The target was an HTH araC/xylS-type domain-containing protein from Collinsella.

Target sequence: MLADLCAALITHLIRSNEPDIASQESVKKDSELVGRIHEYVAQHYREGRLSALADELGYDTSYLSAYIKRETAHTFKQLVNEERMRHAIRMLRNSQEPIYKIAQNVGISNLTQFYRRFHEYAGMTPQEYRTSPLR

Starting antibody Fv, with heavy (HC) and light (LC) chains each numbered sequentially: VH: EVQLQESGPSLVKPSQTLSLTCSVTGDSVTRGVWSWIRKFPGNKLEYMGYINKNGNTRYHPSLKSRISITRDTSKNQYYLQLNSVTTEDTATYYCARFNVNYWGQGTSVTVSS VL: DIVLTQSPATLSVTPGDSVSLSCRASQSVQDFVHWYQQKSHESPRLLIKYADESMSGIPSRFSGSGSGTDFTLSINSVETEDFGMYFCQQVYKSPYTFGGGTKLEIK

The predicted pose of the binder on its target:
């Protein structure tokens, strides 16, 4: 933890002290880091955890949490939930799988929570989504 | 920090079209469900409809023949158009993100000759 | 349309009292009810979603309960800032109708 925080602080200071070249490398580094965050979410939306991503990337968990919120306007949990809901929608459109199995497939074991999170995302229940002609 | 701000006319003549804009900062209109709600004199609230992340809309059935909700993703704005207004459309209009606590301040619209 | 009936229309209380506001739906909406507070000249504030899920930053004295057709918003030990209008909304089936509101006022 302390070593990870120190590494992040040192990286930040280096960027601040080398304006032209460091600025170009800093922008490229930040773009690549955001890309790695989205890739992790795309691959691990069923079971992924922020702490595991932080360990993989070599960052302090609190630092990475703030970074994700700043750069994407969303928390890690929100990014994961959005990915889960995108997959749920695809399954609702493209299969006749029971809704409880869709919830399990996207990593949500509590069916009540699946209905609520889907309703927040889509504006309607999963059942209504499946039976309605949505555009 | 997410902010929503309504803009548009405060006075509209009967039979004309009411057009309102919601400007969104701190979040993208391509994420989530974005609503229009109005409050009539006498504290009655009406959910008018929404536009979702795919651009699909759902409207209150009583308004379906004359309401349109659209968006411009490049400006991060979404819009309400209400055709053929009458004095019964006099209300405070709010834009809001559905199921979360992001609301505009509201804009008062009077429909009068 | 699903009709939501809120009662009482007005509730007069002294600060420190505990109160319950009722919302009754004309047909089952499962747990898809939201509760809002609206003070004069302000936008509505979402307090409770899905009958019992408190929004972040809402004082713990507010809680929600119910399912099906009968829903309750409880305020334990009302404070002076709690006075205003309270609305329920069903979000189960479009159109997502609101109740007529309960005015919470000082006795």
């Amino acid at each position: 933890m302390l070593a990870d925080l120190c590494a992040a602080l040192i990286t930040h200071l280096i960027r601040s002290n080398e304006p032209d070249i460091a600025s170009q490398e800093s922008v490229k580094k930040d773009s690549e880091l955001v890309g790695r965050i989205h890739e992790y979410v795309a691959q691990h939306y069923r079971e992924g955890r922020l702490s595991a991503l932080a360990d993989e990337l070599g960052y302090d968990t609190s630092y990475l949490s703030a970074y994700i919120k700043r750069e994407t306007a969303h928390t890690f949990k929100q990014l994961v939930n959005e990915e889960r809901m995108r997959h749920a929608i695809r399954m609702l459109r493209n299969s006749q799988e029971p809704i409880y199995k869709i919830a399990q497939n996207v990593g949500i074991s509590n069916l009540t929570q699946f209905y609520r999170r889907f309703h927040e995302y889509a504006g309607m229940t999963p059942q209504e989504y499946r039976t309605s002609p949505l555009r | 920090e997410v902010q929503l701000q309504e803009s548009g006319p405060s006075l509209v003549k009967p039979s004309q079209t009411l057009s309102l804009t919601c400007s969104v900062t701190g979040d993208s209109v391509t994420r989530g469900v974005w609503s229009w709600i109005r409050k009539f004199p006498g504290n009655k609230l009406e959910y008018m409809g929404y536009i979702n992340k795919n651009g699909n809309t759902r409207y209150h059935p009583s308004l379906k023949s004359r309401i349109s909700i659209t968006r411009d993703t490049s400006k991060n704005q979404y819009y309400l158009q209400l055709n053929s207004v009458t004095t019964e459309d006099t209300a405070t209009y709010y834009c809001a993100r559905f199921n979360v606590n992001y609301w505009g301040q509201g804009t008062s619209v009077t429909v009068s000759s | 349309d699903i009709v939501l009936t809120q009662s009482p229309a007005t509730l007069s209380v002294t600060p420190g009292d505990s109160v319950s506001l009722s919302c009754r739906a004309s047909q089952s909406v499962q747990d898809f009810v939201h509760w809002y507070q609206q003070k004069s000249h302000e936008s509505p504030r979402l307090l409770i979603k899905y009958a019992d899920e408190s929004m972040s930053g809402i004082p713990s004295r507010f809680s929600g309960s119910g399912s099906g057709t009968d829903f309750t918003l409880s305020i334990n030990s009302v404070e002076t800032e709690d006075f205003g209008m309270y609305f329920c909304q069903q979000v189960y089936k479009s159109p997502y109708t609101f109740g007529g509101g309960t005015k919470l006022e000082i006795k």

All structures were computer models, and every effect on binding was predicted from them rather than measured.

The first variant, LC Phe32Ser, removed a CDR-L1 ring that lay against target Tyr115, His119 and Thr125. Against the starting design, the initial reference, predicted binding came out far worse. No reliable pose emerged, but serine was probably too small to cover that surface.

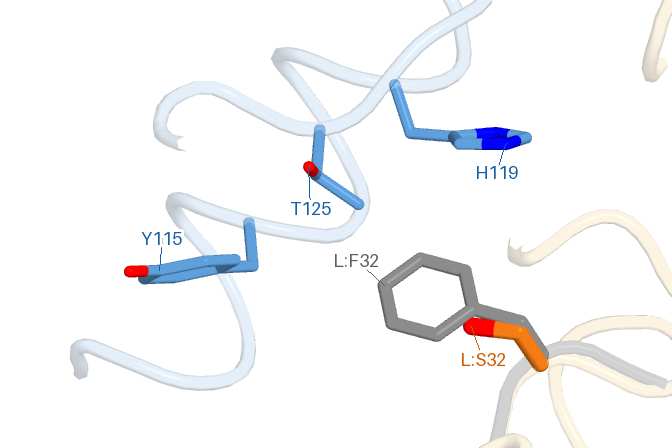
LC Phe32Ser laid onto the reference pose, with the old side chain gray, the new one orange and target Tyr115, His119 and Thr125 blue. Here and below, any dashes link polar atoms that lie close in one sampled model; the text counts only contacts that most of the models share.

LC Glu53Pro was examined next, at a CDR-L2 glutamate that formed salt bridges with target Arg116 and Arg117 while sitting near target Glu120. Predicted binding was greatly diminished. The variant could not be placed with confidence; losing the charge, constraining the backbone or both could have been responsible.

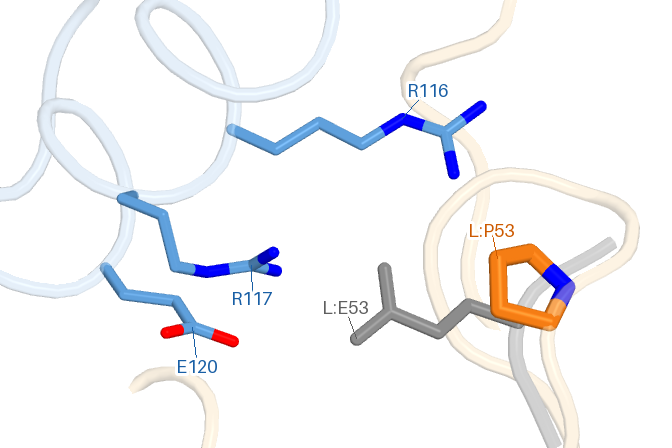
LC Glu53Pro laid onto the reference pose, with target Arg116, Arg117 and Glu120.

LC Val91Phe enlarged a CDR-L3 residue that rested against target His119 and hydrogen-bonded to it through the backbone. The edit sharply lowered predicted affinity. No convincing pose was found, and I suspect there was no room for a ring.

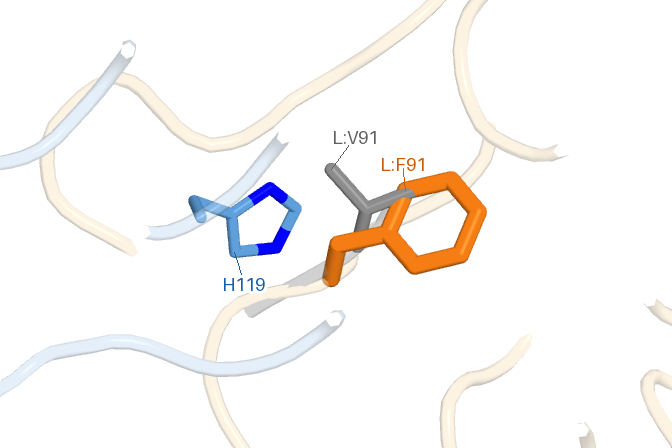
LC Val91Phe beside target His119.

HC Asp27Tyr, HC Asn54Gln, LC Phe32Leu and LC Tyr96Ile came together. HC Asp27 had no persistent contact, HC Asn54 grazed target Arg93, LC Phe32 covered the patch around target His119, and LC Tyr96 hydrogen-bonded to the target Gly123 backbone. Next to the reference, this variant was predicted to bind far worse. It gave no trustworthy pose, and no single edit could be blamed.

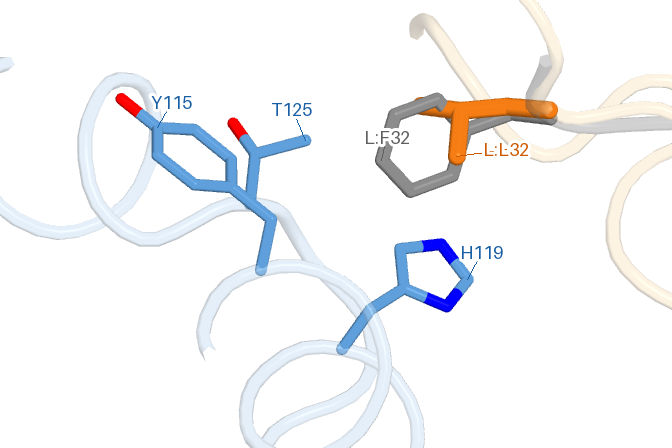
LC Phe32Leu laid onto the reference pose, with target Tyr115, His119 and Thr125.

LC Tyr92Asn replaced a CDR-L3 ring that only brushed target Glu128. The computed comparison came out about even, so the starting design remained the reference. The asparagine skimmed target Thr125 and Glu128, suggesting a peripheral position.

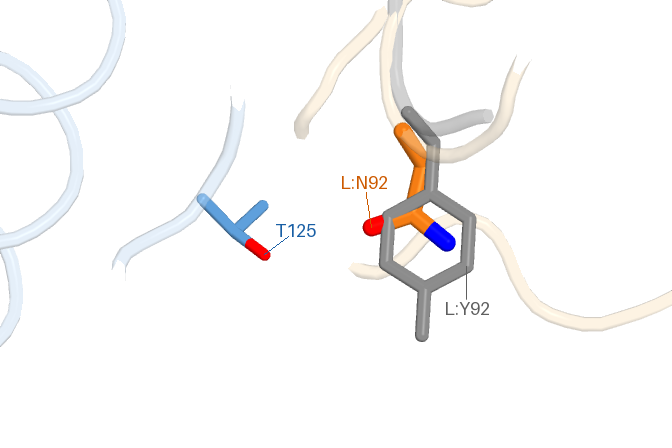
LC Tyr92Asn beside target Thr125.

HC Lys53Phe was tested in CDR-H2, where the lysine leaned on target Tyr121. Predicted binding was enhanced, and the variant became the reference. The ring contacted target Ile89, Tyr121 and Ala122, although HC Asn56 lost its hydrogen bond to the target Arg135 backbone. This largely nonpolar patch probably suited an aromatic ring better than a flexible, charged side chain.

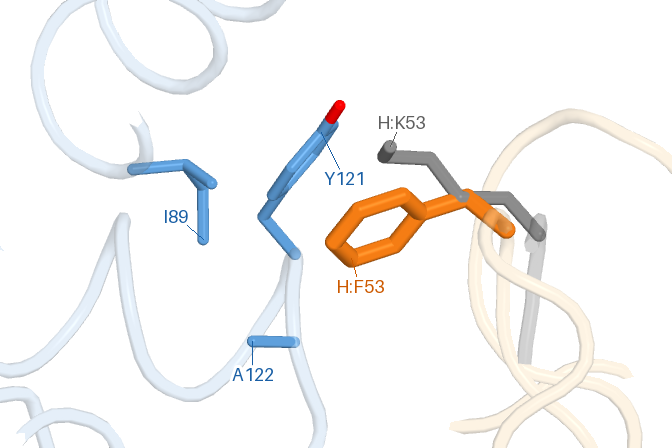
HC Lys53Phe with target Ile89, Tyr121 and Ala122.

LC Val91Thr swapped a methyl for a hydroxyl on the valine against target His119. This raised predicted affinity and was carried forward. Threonine kept the backbone hydrogen bond and also bonded to the histidine through its side chain. Elsewhere, HC Asp27 gained a hydrogen bond to target His74, and HC Asn99 eased away from target Glu120. A small polar residue seemed to suit the histidine's surroundings.

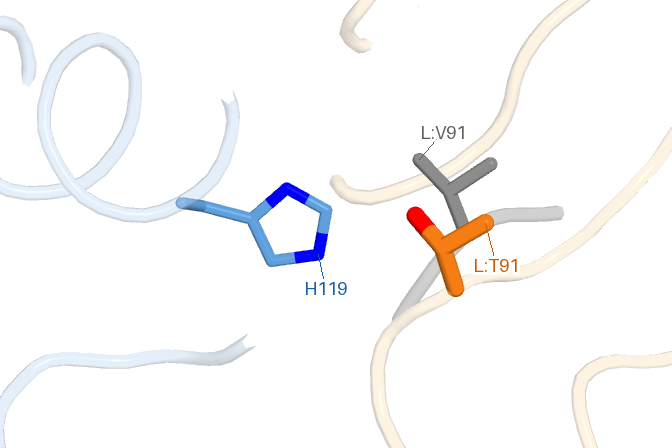
LC Val91Thr beside target His119.

The next variant combined HC Asn54Gly, HC Asn56Gln, LC Phe32Tyr and LC Tyr96Phe. Both asparagines had only glancing contacts near the target's C-terminus, LC Phe32 lay on target His119 and Thr125, and LC Tyr96 bonded to the target Gly123 backbone. The variant was predicted to bind better than the reference and replaced it.

HC Gln56 now hydrogen-bonded to target Ser132 and the Pro133 backbone. HC Tyr50 and Asn52 gained bonds to the backbone of target Gly123 and Ala122, respectively, and HC Phe53 reached target Tyr129. LC Tyr32 preserved the old packing. Losses included the LC Tyr96 and Thr91 side-chain hydrogen bonds and the salt bridge from HC Arg58 to target Glu128. A better-seated CDR-H2 may have outweighed these, though no edit was isolated.

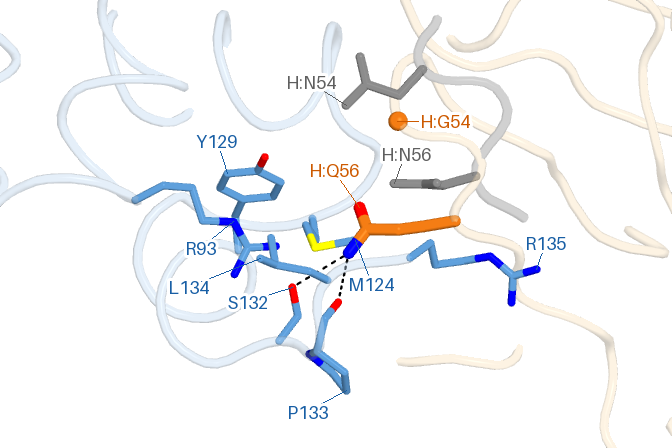
HC Asn56Gln and Asn54Gly, with target residues including Tyr129, Ser132, Pro133 and Arg135.

HC Tyr50Phe took the hydroxyl from a ring that sat on target Gly123 and bonded to its backbone. Variant and reference came out roughly equivalent in predicted binding, and tyrosine stayed. Phenylalanine retained the packing, so the hydrogen bond apparently added little.

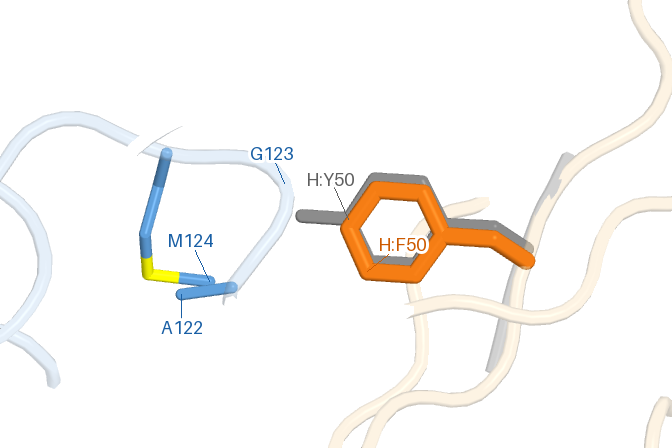
HC Tyr50Phe with target Ala122, Gly123 and Met124.

HC Gly32Trp, HC Gly55Asn, HC Arg58Met and LC Asp52Trp were examined together. HC Gly32 grazed target Tyr121, the HC Gly55 backbone bonded to target Arg135, HC Arg58 rested on target Met124, and LC Asp52 formed a salt bridge with target Arg116. Predicted binding was diminished. None of the new residues held a steady contact, and the pose shifted, breaking interactions that included a salt bridge from HC Arg97 to target Glu82. Added bulk and lost charge pairing were both plausible causes.

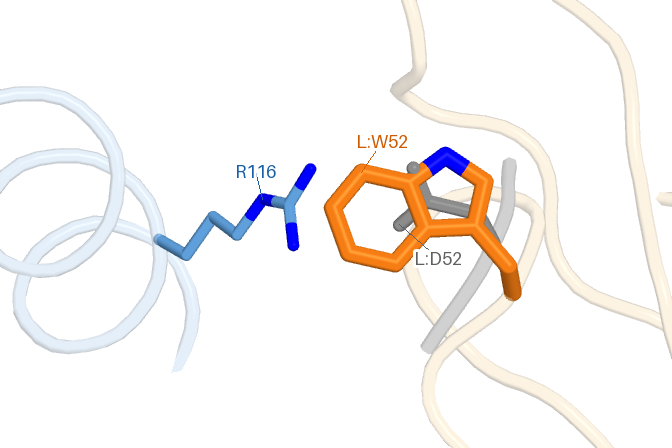
LC Asp52Trp beside target Arg116.

Another variant joined HC Gly55Glu, HC Asn99Gly, LC Ser54Arg and LC Tyr92Gly. In the reference, HC Gly55 bonded to target Arg135 and HC Asn99 lay against target Glu120, while neither LC residue had a lasting contact. The set raised predicted affinity and became the reference. Yet HC Glu55 and Gly99 only brushed those partners, and the new LC residues remained unengaged. The contacts did not explain the gain.

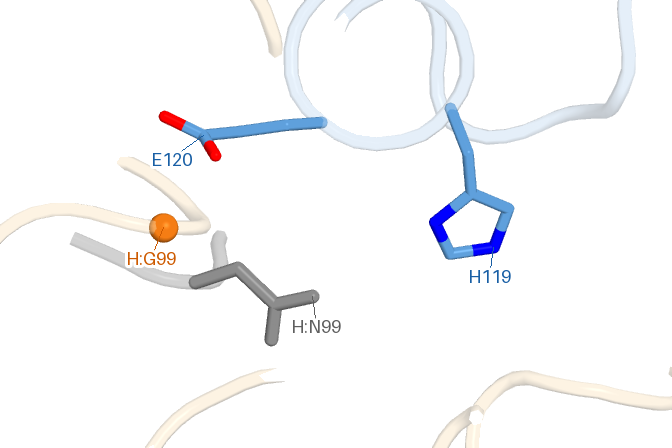
HC Asn99Gly with target His119 and Glu120.

HC Phe98Tyr added a hydroxyl to the CDR-H3 ring covering target His119 and Glu120. Next to the reference, it was predicted to bind about equally well, and it was not kept. Tyrosine maintained the packing and hydrogen-bonded to target His119, but LC Tyr50 lost its own hold on that histidine. The rings seemed simply to have traded interactions.

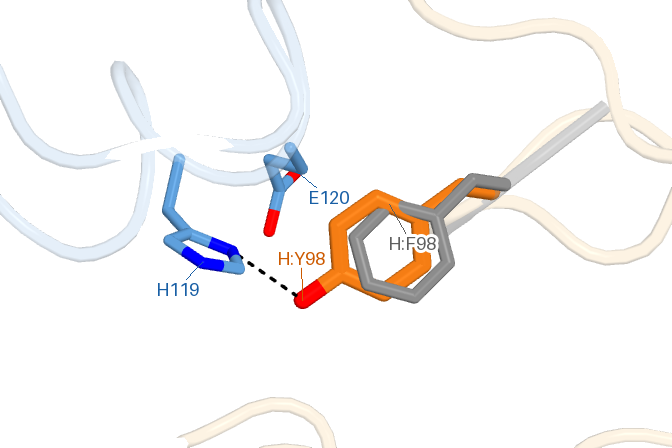
HC Phe98Tyr with target His119 and Glu120.

LC Thr91Ser trimmed a residue that by then bonded to target His119 only through its backbone. The prediction was essentially a tie, so threonine stayed. Serine kept that bond, suggesting that the methyl was dispensable.

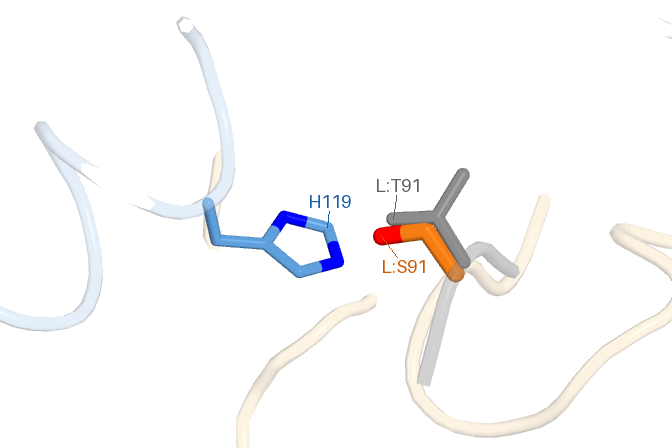
LC Thr91Ser beside target His119.

HC Gly26Thr, HC Arg97Ile, HC Gly99Leu and LC Asp31Arg were tested as a group. HC Gly26 skimmed target Thr72 to His74 and HC Gly99 grazed target Glu120, while HC Arg97 and LC Asp31 formed salt bridges with target Glu82 and Arg116, respectively. Modelled binding was weakened. HC Leu99 settled against target Glu120, but the salt bridges vanished and LC Arg31 put a positive charge beside target Arg116. Poorer charge matching was the likeliest explanation, though the edits were not separated.

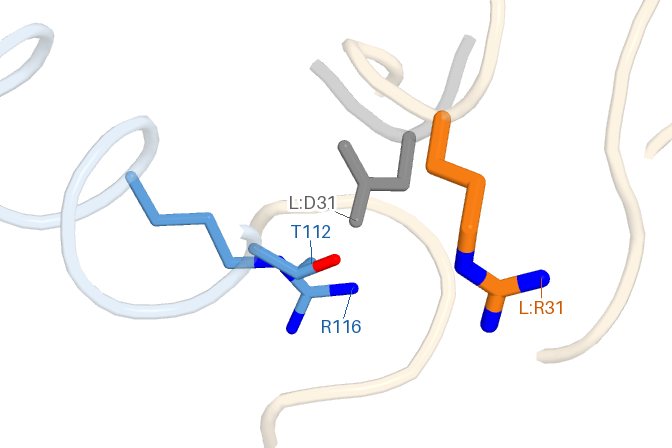
LC Asp31Arg with target Thr112 and Arg116.

HC Val33Asn, HC Phe53Leu, LC Asp31Gln and LC Lys49Ile also came together. HC Val33 touched target Ala122, HC Phe53 covered the patch around target Tyr121, and LC Asp31 and framework LC Lys49 paired with target Arg116 and Glu120, respectively. The combination lowered predicted affinity and was dropped. HC Asn33 made only glancing contacts, and HC Leu53 kept target Ile89 and Tyr121 but missed Ala122 and Tyr129. LC Gln31 hydrogen-bonded to target Arg116, while LC Ile49 lost target Glu120. Thinner packing and missing salt bridges may both have contributed.

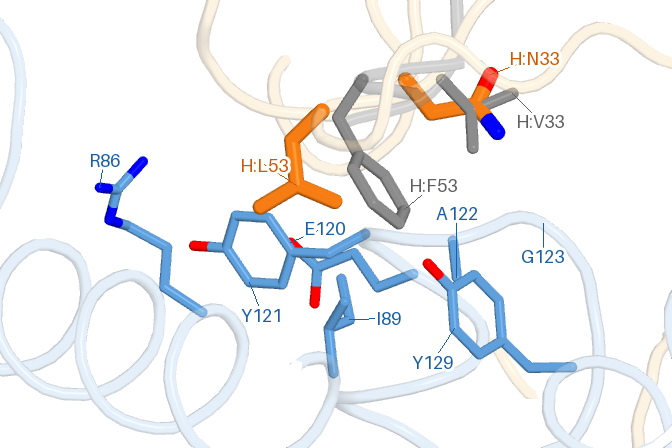
HC Phe53Leu and Val33Asn, with target residues including Ile89, Tyr121, Ala122 and Tyr129.

The best design carried HC Lys53Phe, Asn54Gly, Gly55Glu, Asn56Gln and Asn99Gly, with LC Phe32Tyr, Ser54Arg, Val91Thr, Tyr92Gly and Tyr96Phe. Its interface was modelled with confidence, and it was predicted to bind far better than the start.

Final sequence: VH: EVQLQESGPSLVKPSQTLSLTCSVTGDSVTRGVWSWIRKFPGNKLEYMGYINFGEQTRYHPSLKSRISITRDTSKNQYYLQLNSVTTEDTATYYCARFGVNYWGQGTSVTVSS VL: DIVLTQSPATLSVTPGDSVSLSCRASQSVQDYVHWYQQKSHESPRLLIKYADERMSGIPSRFSGSGSGTDFTLSINSVETEDFGMYFCQQTGKSPFTFGGGTKLEIK

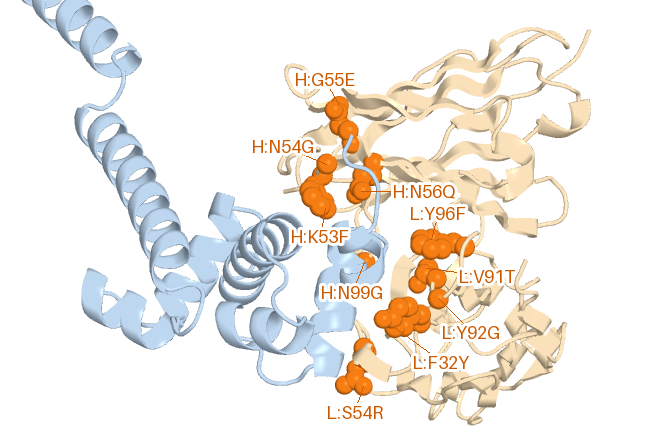
The final complex, with the target pale blue, the binder pale orange and side chains that differ from the start as orange spheres.

Overall, the predictions favored a binder that matched the target's charges: LC Asp31, Asp52 and Glu53 around target Arg116 and Arg117, LC Lys49 at target Glu120, and HC Arg31 and Arg97 at target Glu82. Of these, only LC Glu53 was edited alone, and only to proline. Around target His119 they favored aromatic rings at LC 32 and HC 98, alongside the unedited LC Tyr50, with a small hydroxyl-bearing residue at LC 91. In CDR-H2 they favored HC Phe53 on the nonpolar patch at target Ile89 and Tyr121, accepted tyrosine or phenylalanine at HC 50 and, less certainly, favored HC Gln56 reaching the target's tail. They argued against serine at LC 32, proline at LC 53 and bulk at LC 91, and, on the evidence of grouped edits, against stripping the salt bridges to target Arg116 and Glu82 or adding positive charge beside that arginine.